The target is a protein from Bacteria candidate phyla, annotated as containing a lysozyme inhibitor LprI N-terminal domain. The binder is a nanobody, with loops CDR1, CDR2 and CDR3 on a supporting framework.

Target sequence: MGWWALPLVLVGFWGITQLDLDCAHKSRSRAQLDRILLAEIETAEDFAQAALGEALGGCLKGADPERCRTETRQRFGTAWTKQKAQIEEKYRRILEEFEVRCRASLT

Starting nanobody: QVQLQESGGGLVQPGGSLRLSCAASGSSISGYFMGWYRQAPGKQRELVAAISSSGRAIYADSVKGRFTISRDNAKNTVYLQMNSLKPEDTAVYYCTALDFRRLEIYWGQGTQVTVSS

The predicted pose of the binder on its target:
Amino acid sequence: MGWWALPLVLVGFWGITQLDLDCAHKSRSRAQLDRILLAEIETAEDFAQAALGEALGGCLKGADPERCRTETRQRFGTAWTKQKAQIEEKYRRILEEFEVRCRASLT
Amino acid sequence: QVQLQESGGGLVQPGGSLRLSCAASGSSISGYFMGWYRQAPGKQRELVAAISSSGRAIYADSVKGRFTISRDNAKNTVYLQMNSLKPEDTAVYYCTALDFRRLEIYWGQGTQVTVSS
Repeated sequence: MGWWALPLVLVGFWGITQLDLDCAHKSRSRAQLDRILLAEIETAEDFAQAALGEALGGCLKGADPERCRTETRQRFGTAWTKQKAQIEEKYRRILEEFEVRCRASLT
Repeated sequence: QVQLQESGGGLVQPGGSLRLSCAASGSSISGYFMGWYRQAPGKQRELVAAISSSGRAIYADSVKGRFTISRDNAKNTVYLQMNSLKPEDTAVYYCTALDFRRLEIYWGQGTQVTVSS
């Protein structure tokens, strides 16, 4: 099994503990969410870079190292763009739900 | 292009310590994801430790608590402090620099670490 299984436990705990959105303090709640988003992207990027390094290193032993590297870069670039977008969309949705909840409280 | 040169390998008894250095030239490492890989005879090359440009470190489970990666951007150098060494740590250790913008990885030539009585 791979080392890719480790980050989920830590990120989940941290996110649950830190995500305390408060309609009375919308500006602070938005700032907290932005910090959590940035931290999740930075963590995902660190693991993505380690995974890319391992995959490119694996190409050294292959029959066609240059093709392996080219294909690895292409697949990685697509996957990372998608993963980053998914993280950003998750936090956009959380913020939107927070703002809807806060607006409903005032009505 | 960045060129990487490892040093500090050698023969050490079990329980001993070594500090590997990786000197970079041709480019600053300040924006690079830097790493250490190792390859034992007959085994695949594996990640040992990596450190992001902001200083966040990742370790393989087999070395956590024993190895410490650090970077000194002013000296253009990355270090791997290896404590409590075991025979299983015997390998050629390679320094890497990952250019995330170009999706390119650069390798040093490697330094031999041998842990044996």

The site is a helical surface spanning target residues E42 to K61, together with R73, F76 and W80. Numbering is sequential along each chain, without an antibody numbering scheme. All structures and binding effects here are computed, not measured.

Each design makes substitutions in the template, the best nanobody so far, and is compared with it. The first template is the starting nanobody, which has no reliable modelled pose.

## Design 1

What does R56F + I105Y do? It puts aromatic rings in CDR2 and CDR3, at positions with no established contacts.

Result: A predicted loss. The pose remains uncertain, so contacts cannot explain it.

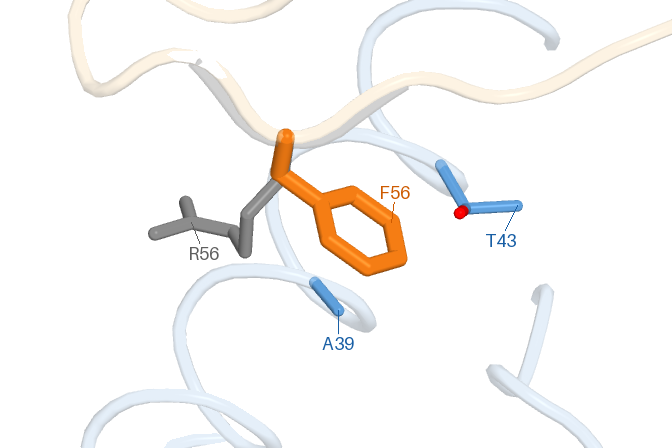
R56F near target A39 and T43, with the old side chain gray, the new one orange and target residues blue. The close-ups each come from a single predicted structure, whose polar contacts are dashed; the discussion ignores those that don't recur across predictions.

## Design 2

How does F33L + F100L fare? Phenylalanines in CDR1 and CDR3, their partners unknown, become smaller leucines.

Result: It comes out behind in the prediction, again with no dependable pose to interpret.

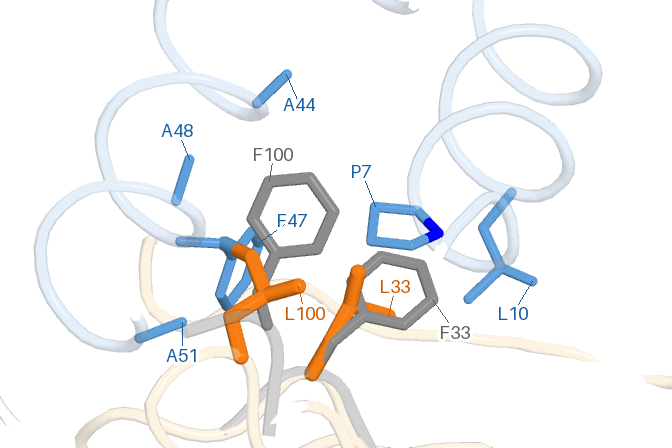
F33L and F100L near target A44, F47, A48 and A51.

## Design 3

What about F33Y + S52D + F100Y? The same rings gain hydroxyls, and a CDR2 serine, also without known contacts, becomes acidic.

Result: The combination is predicted to impair binding. No clear pose emerges, and the starting nanobody remains the template.

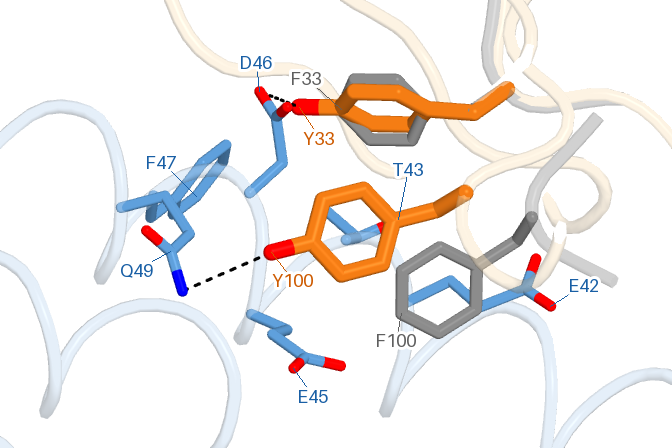
F33Y and F100Y near target E45, D46, F47 and Q49.

## Design 4

What follows from I58L + R102L? Leucines replace a CDR2 isoleucine and a CDR3 arginine, neither with defined contacts.

Result: A large predicted gain makes this the template. A pose now appears, with L58 against target D46 and F47, and L102 grazing target R73. Leucine may fit better at 58, or removing R102 may relieve repulsion from R73; their contributions cannot be separated.

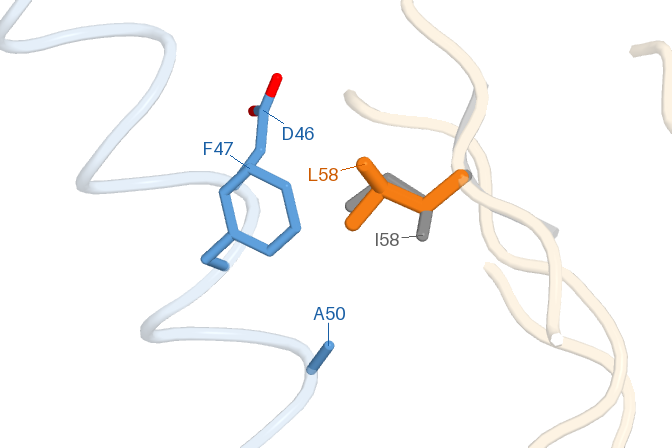
I58L beside target D46, F47 and A50.

## Design 5

How does S52K + R56Q + L58G change things? In CDR2, S52 brushes target D46, and L58 rests on D46 and F47. R56 packs against target E42, forms salt bridges with E42 and D46, and hydrogen-bonds to T43.

Result: Predicted binding is greatly diminished, and the pose becomes uncertain. Glutamine cannot form salt bridges and glycine offers no side chain for packing, so either may contribute.

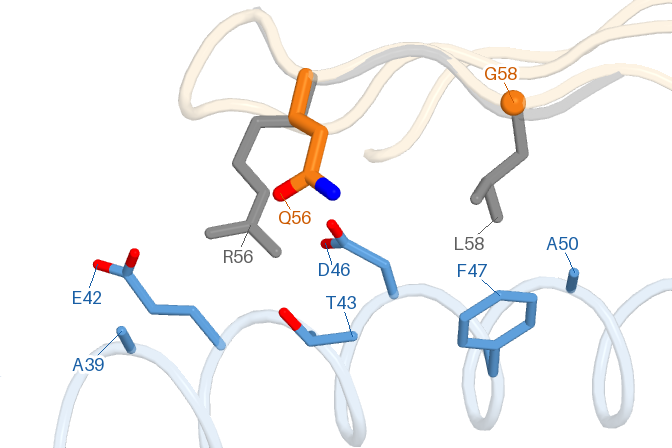
R56Q and L58G with target E42, T43, D46 and F47.

## Design 6

What does F100G + I105M do in CDR3? F100 lies against target E45, Q49, L52, F76 and W80, while I105 covers target G53 and L56.

Result: The design comes out far behind in the prediction, with no reliable pose. Removing a ring from this aromatic patch is a plausible cause, though methionine may share the blame.

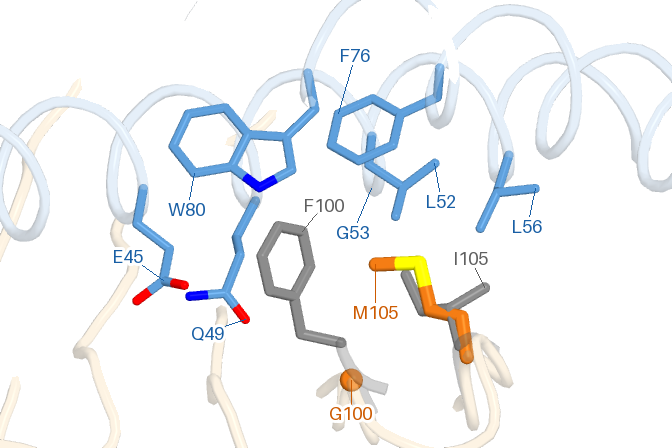
F100G and I105M with target L52, L56, F76 and W80.

## Design 7

What happens with L103F + I105V? In CDR3, L103 nestles against target L52, R73 and F76, its backbone hydrogen-bonding to R73. I105 contacts target G53 and L56.

Result: A large predicted loss, and no settled pose. Both positions stay hydrophobic, which suggests that size or shape matters at one or both.

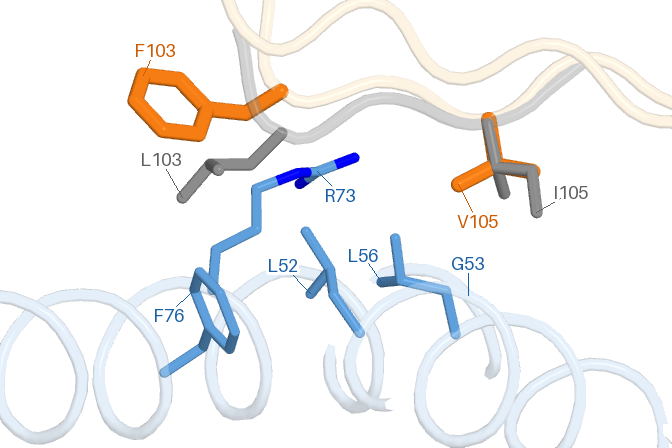
L103F and I105V with target L52, L56, R73 and F76.

## Design 8

How does F33Y + L58I fare? F33 in CDR1 sits on target D46, Q49 and A50. L58, touching target D46 and F47, returns to its starting identity.

Result: The pair is predicted to impair binding severely, and the pose is unresolved. The hydroxyl may lack room, or isoleucine, which branches nearer the backbone, may fit poorly.

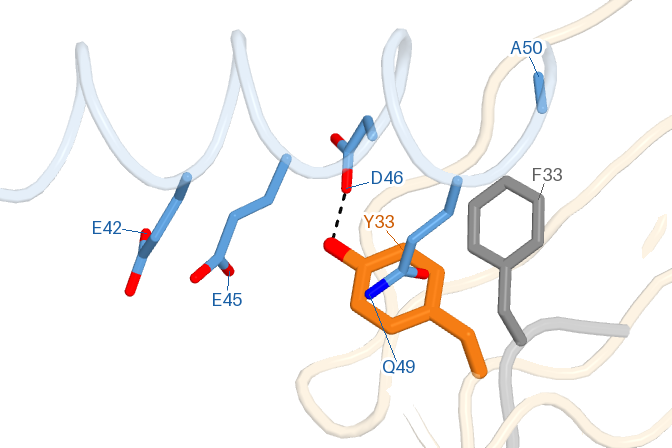
F33Y beside target D46, Q49 and A50.

## Design 9

What does S52A + S53N do in CDR2? S52 only skims target D46, and S53 has no consistent partner.

Result: It is predicted to improve binding and becomes the template. A52 still skims D46, and N53 finds no steady partner. Packing against D46 passes from binder L58 to R56, hinting at a loop adjustment, but the contacts do not clearly explain the gain.

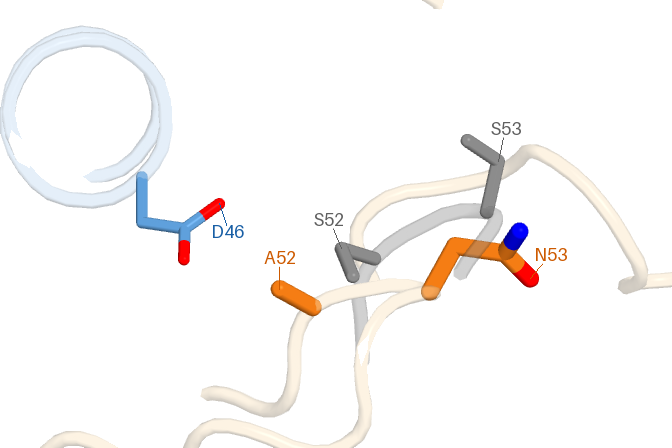
S52A and S53N near target D46.

## Design 10

What about L103F + E104Q? L103 touches target L52, R73 and F76, and its CDR3 neighbor E104 forms a salt bridge with R73.

Result: The prediction puts it far behind. F103 keeps leucine's contacts, including the backbone hydrogen bond, and adds target G77; F100 picks up target A48. Q104 only hydrogen-bonds to R73. The lost charge pairing may outweigh the added packing, or the ring may be too bulky.

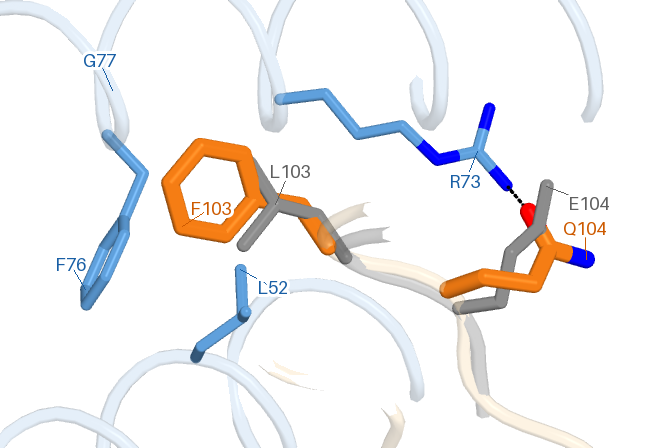
L103F and E104Q with target L52, R73, F76 and G77.

## Design 11

What follows from S54G + L98V? S54 in CDR2 lightly touches target E42 and D46, while L98 in CDR3 leans on target Q49 and L52.

Result: A large predicted loss, with a shifted pose. G54 keeps the light contacts, but V98 gives up leucine's packing and merely grazes target G53. Valine is probably too short, although glycine could also loosen CDR2.

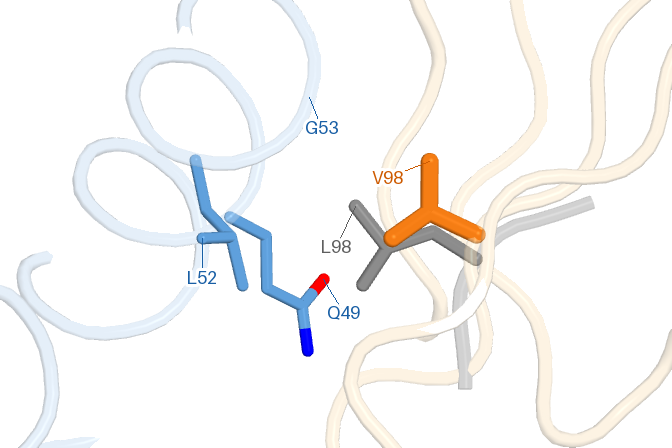
L98V near target Q49, L52 and G53.

## Design 12

How does CDR3 respond to L98Y + F100S + I105D? L98 contacts target Q49 and L52; F100 meets target E45, Q49, F76 and W80; and I105 lies over target G53 and L56.

Result: Binding is predicted to diminish sharply, and no trustworthy pose remains. Polar groups probably suit this largely hydrophobic surface poorly, especially a charge beside L56.

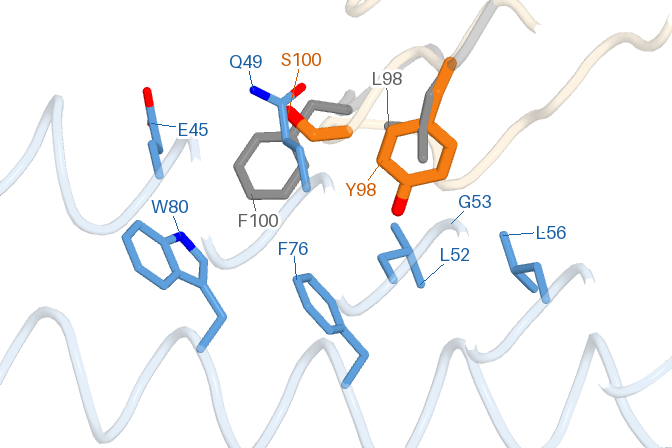
L98Y and F100S with target Q49, L52, F76 and W80.

## Design 13

What does R56H + L98Y do? R56 packs against target T43 and D46, hydrogen-bonding to the first and forming a salt bridge with the second. L98 touches target Q49 and L52.

Result: This comes out far behind in the prediction, its pose uncertain. Histidine is shorter than arginine and mostly uncharged, and tyrosine may crowd leucine's space; either could be responsible.

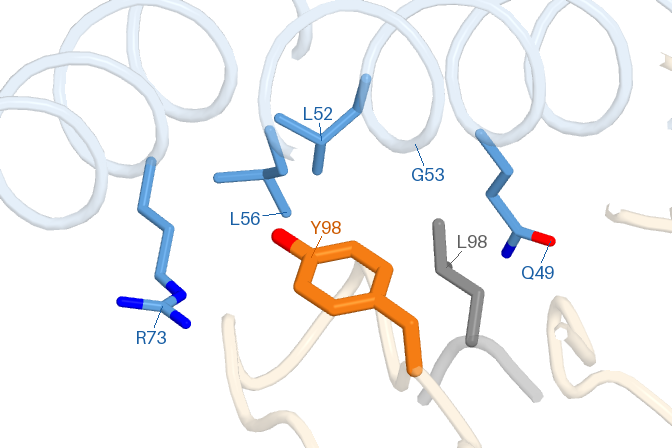
L98Y beside target Q49, L52 and L56.

## Design 14

How does S54R + L58M + R101A fare? S54 brushes target E42 and D46, L58 rests on target F47, and R101 in CDR3 has no regular partner.

Result: It is predicted to boost binding and becomes the template. R54 forms salt bridges with target E42, E45 and D46, packs against E42 and hydrogen-bonds to its backbone. M58 reaches both D46 and F47, while A101 makes no steady contact. A positive charge at this acidic cluster is the likeliest reason, though it is not tested alone.

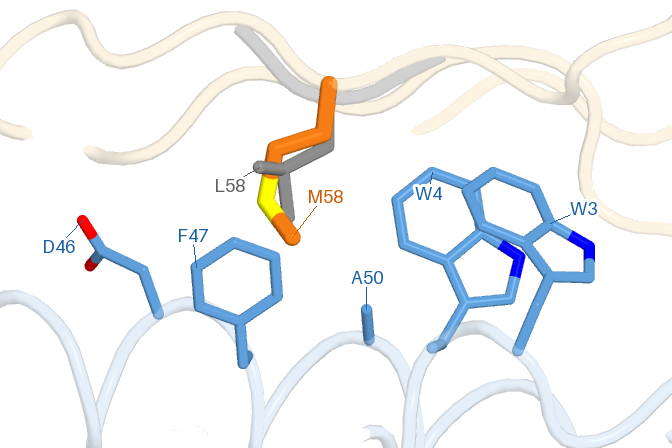
L58M beside target D46, F47 and A50.

## Design 15

What happens with F33Y + L103H? F33 covers target D46, Q49 and A50. L103 lies against target L52, R73 and F76, with a backbone hydrogen bond to R73.

Result: The predicted loss is large, and the pose becomes unreliable. Both substitutions put polar atoms into nonpolar packing positions, where they may lack partners.

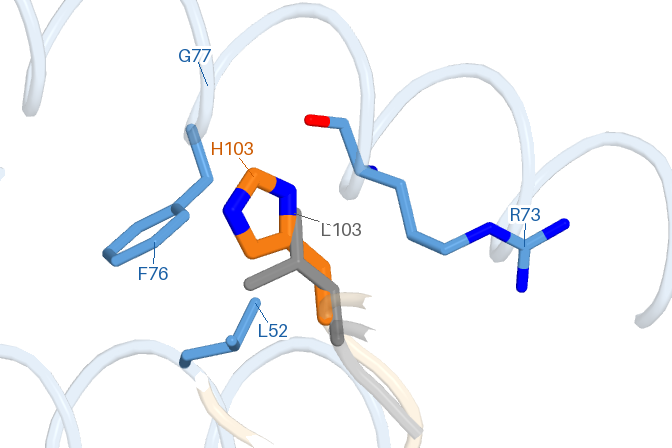
L103H beside target L52, R73 and F76.

## Design 16

What about R56T + L98S? R56 engages target T43 and D46 through packing, hydrogen bonding and charge, while L98 packs against target Q49 and L52.

Result: These substitutions are predicted to impair binding greatly, leaving no dependable pose. Short hydroxyl side chains probably replace neither arginine's reach and charge nor leucine's hydrophobic bulk.

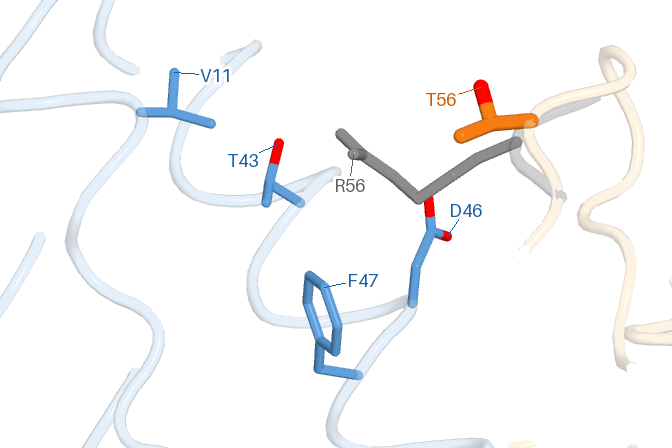
R56T near target T43, D46 and F47.

## Design 17

What does R54Y + Y59Q do in CDR2? R54 pairs with target E42, E45 and D46 and hydrogen-bonds to the E42 backbone. Y59 has no consistent contact.

Result: A large predicted loss. Y54 retains only packing against E42, Q59 finds no steady partner, and F100 adds target L52. The missing salt bridges are the probable cause, although Y59Q could affect the loop indirectly.

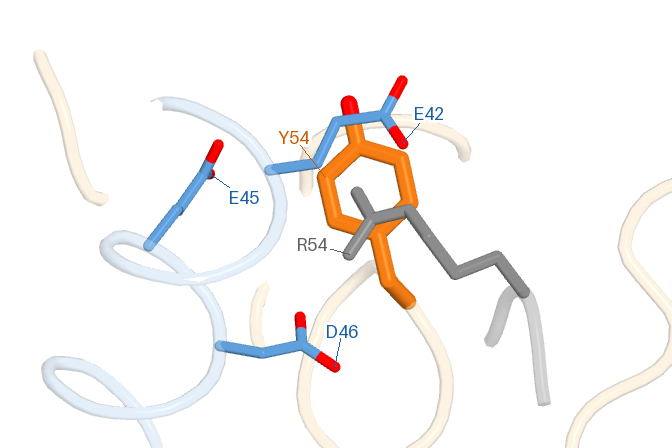
R54Y beside target E42, E45 and D46.

## What the predictions favor

Design 14 is the best overall, far ahead of the start in the prediction and with a confidently modelled interface. It carries S52A + S53N + S54R + I58M + R101A + R102L.

Final nanobody: QVQLQESGGGLVQPGGSLRLSCAASGSSISGYFMGWYRQAPGKQRELVAAIANRGRAMYADSVKGRFTISRDNAKNTVYLQMNSLKPEDTAVYYCTALDFALLEIYWGQGTQVTVSS

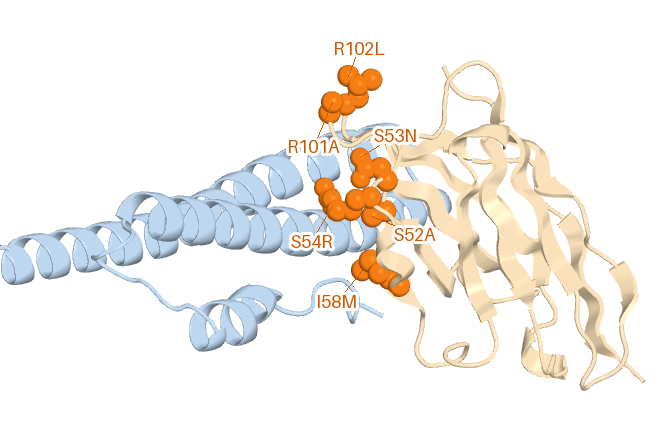
The final complex, with the target pale blue, the binder pale orange and side chains that differ from the start as orange spheres.

Every design changes several positions, so single-residue preferences are inferences. The predictions favor complementary charges around a hydrophobic center. Arginines at binder positions 54 and 56 serve the target's acidic E42, E45 and D46, while binder E104 pairs with target R73.

Between them, nonpolar side chains of suitable size are favored: F33 over target A50, methionine or leucine at 58 against F47, L98 and L103 against L52, F100 against F76 and W80, and I105 over G53 and L56. Binder framework residues Y37, Q44, R45, L47 and W107, never varied here, extend the interface along the target from A50 to K61.

The predictions argue against neutralizing those charges, shrinking 98 or 100, placing larger rings at 98 or 103, and adding polar groups at the hydrophobic positions, even a hydroxyl on F33.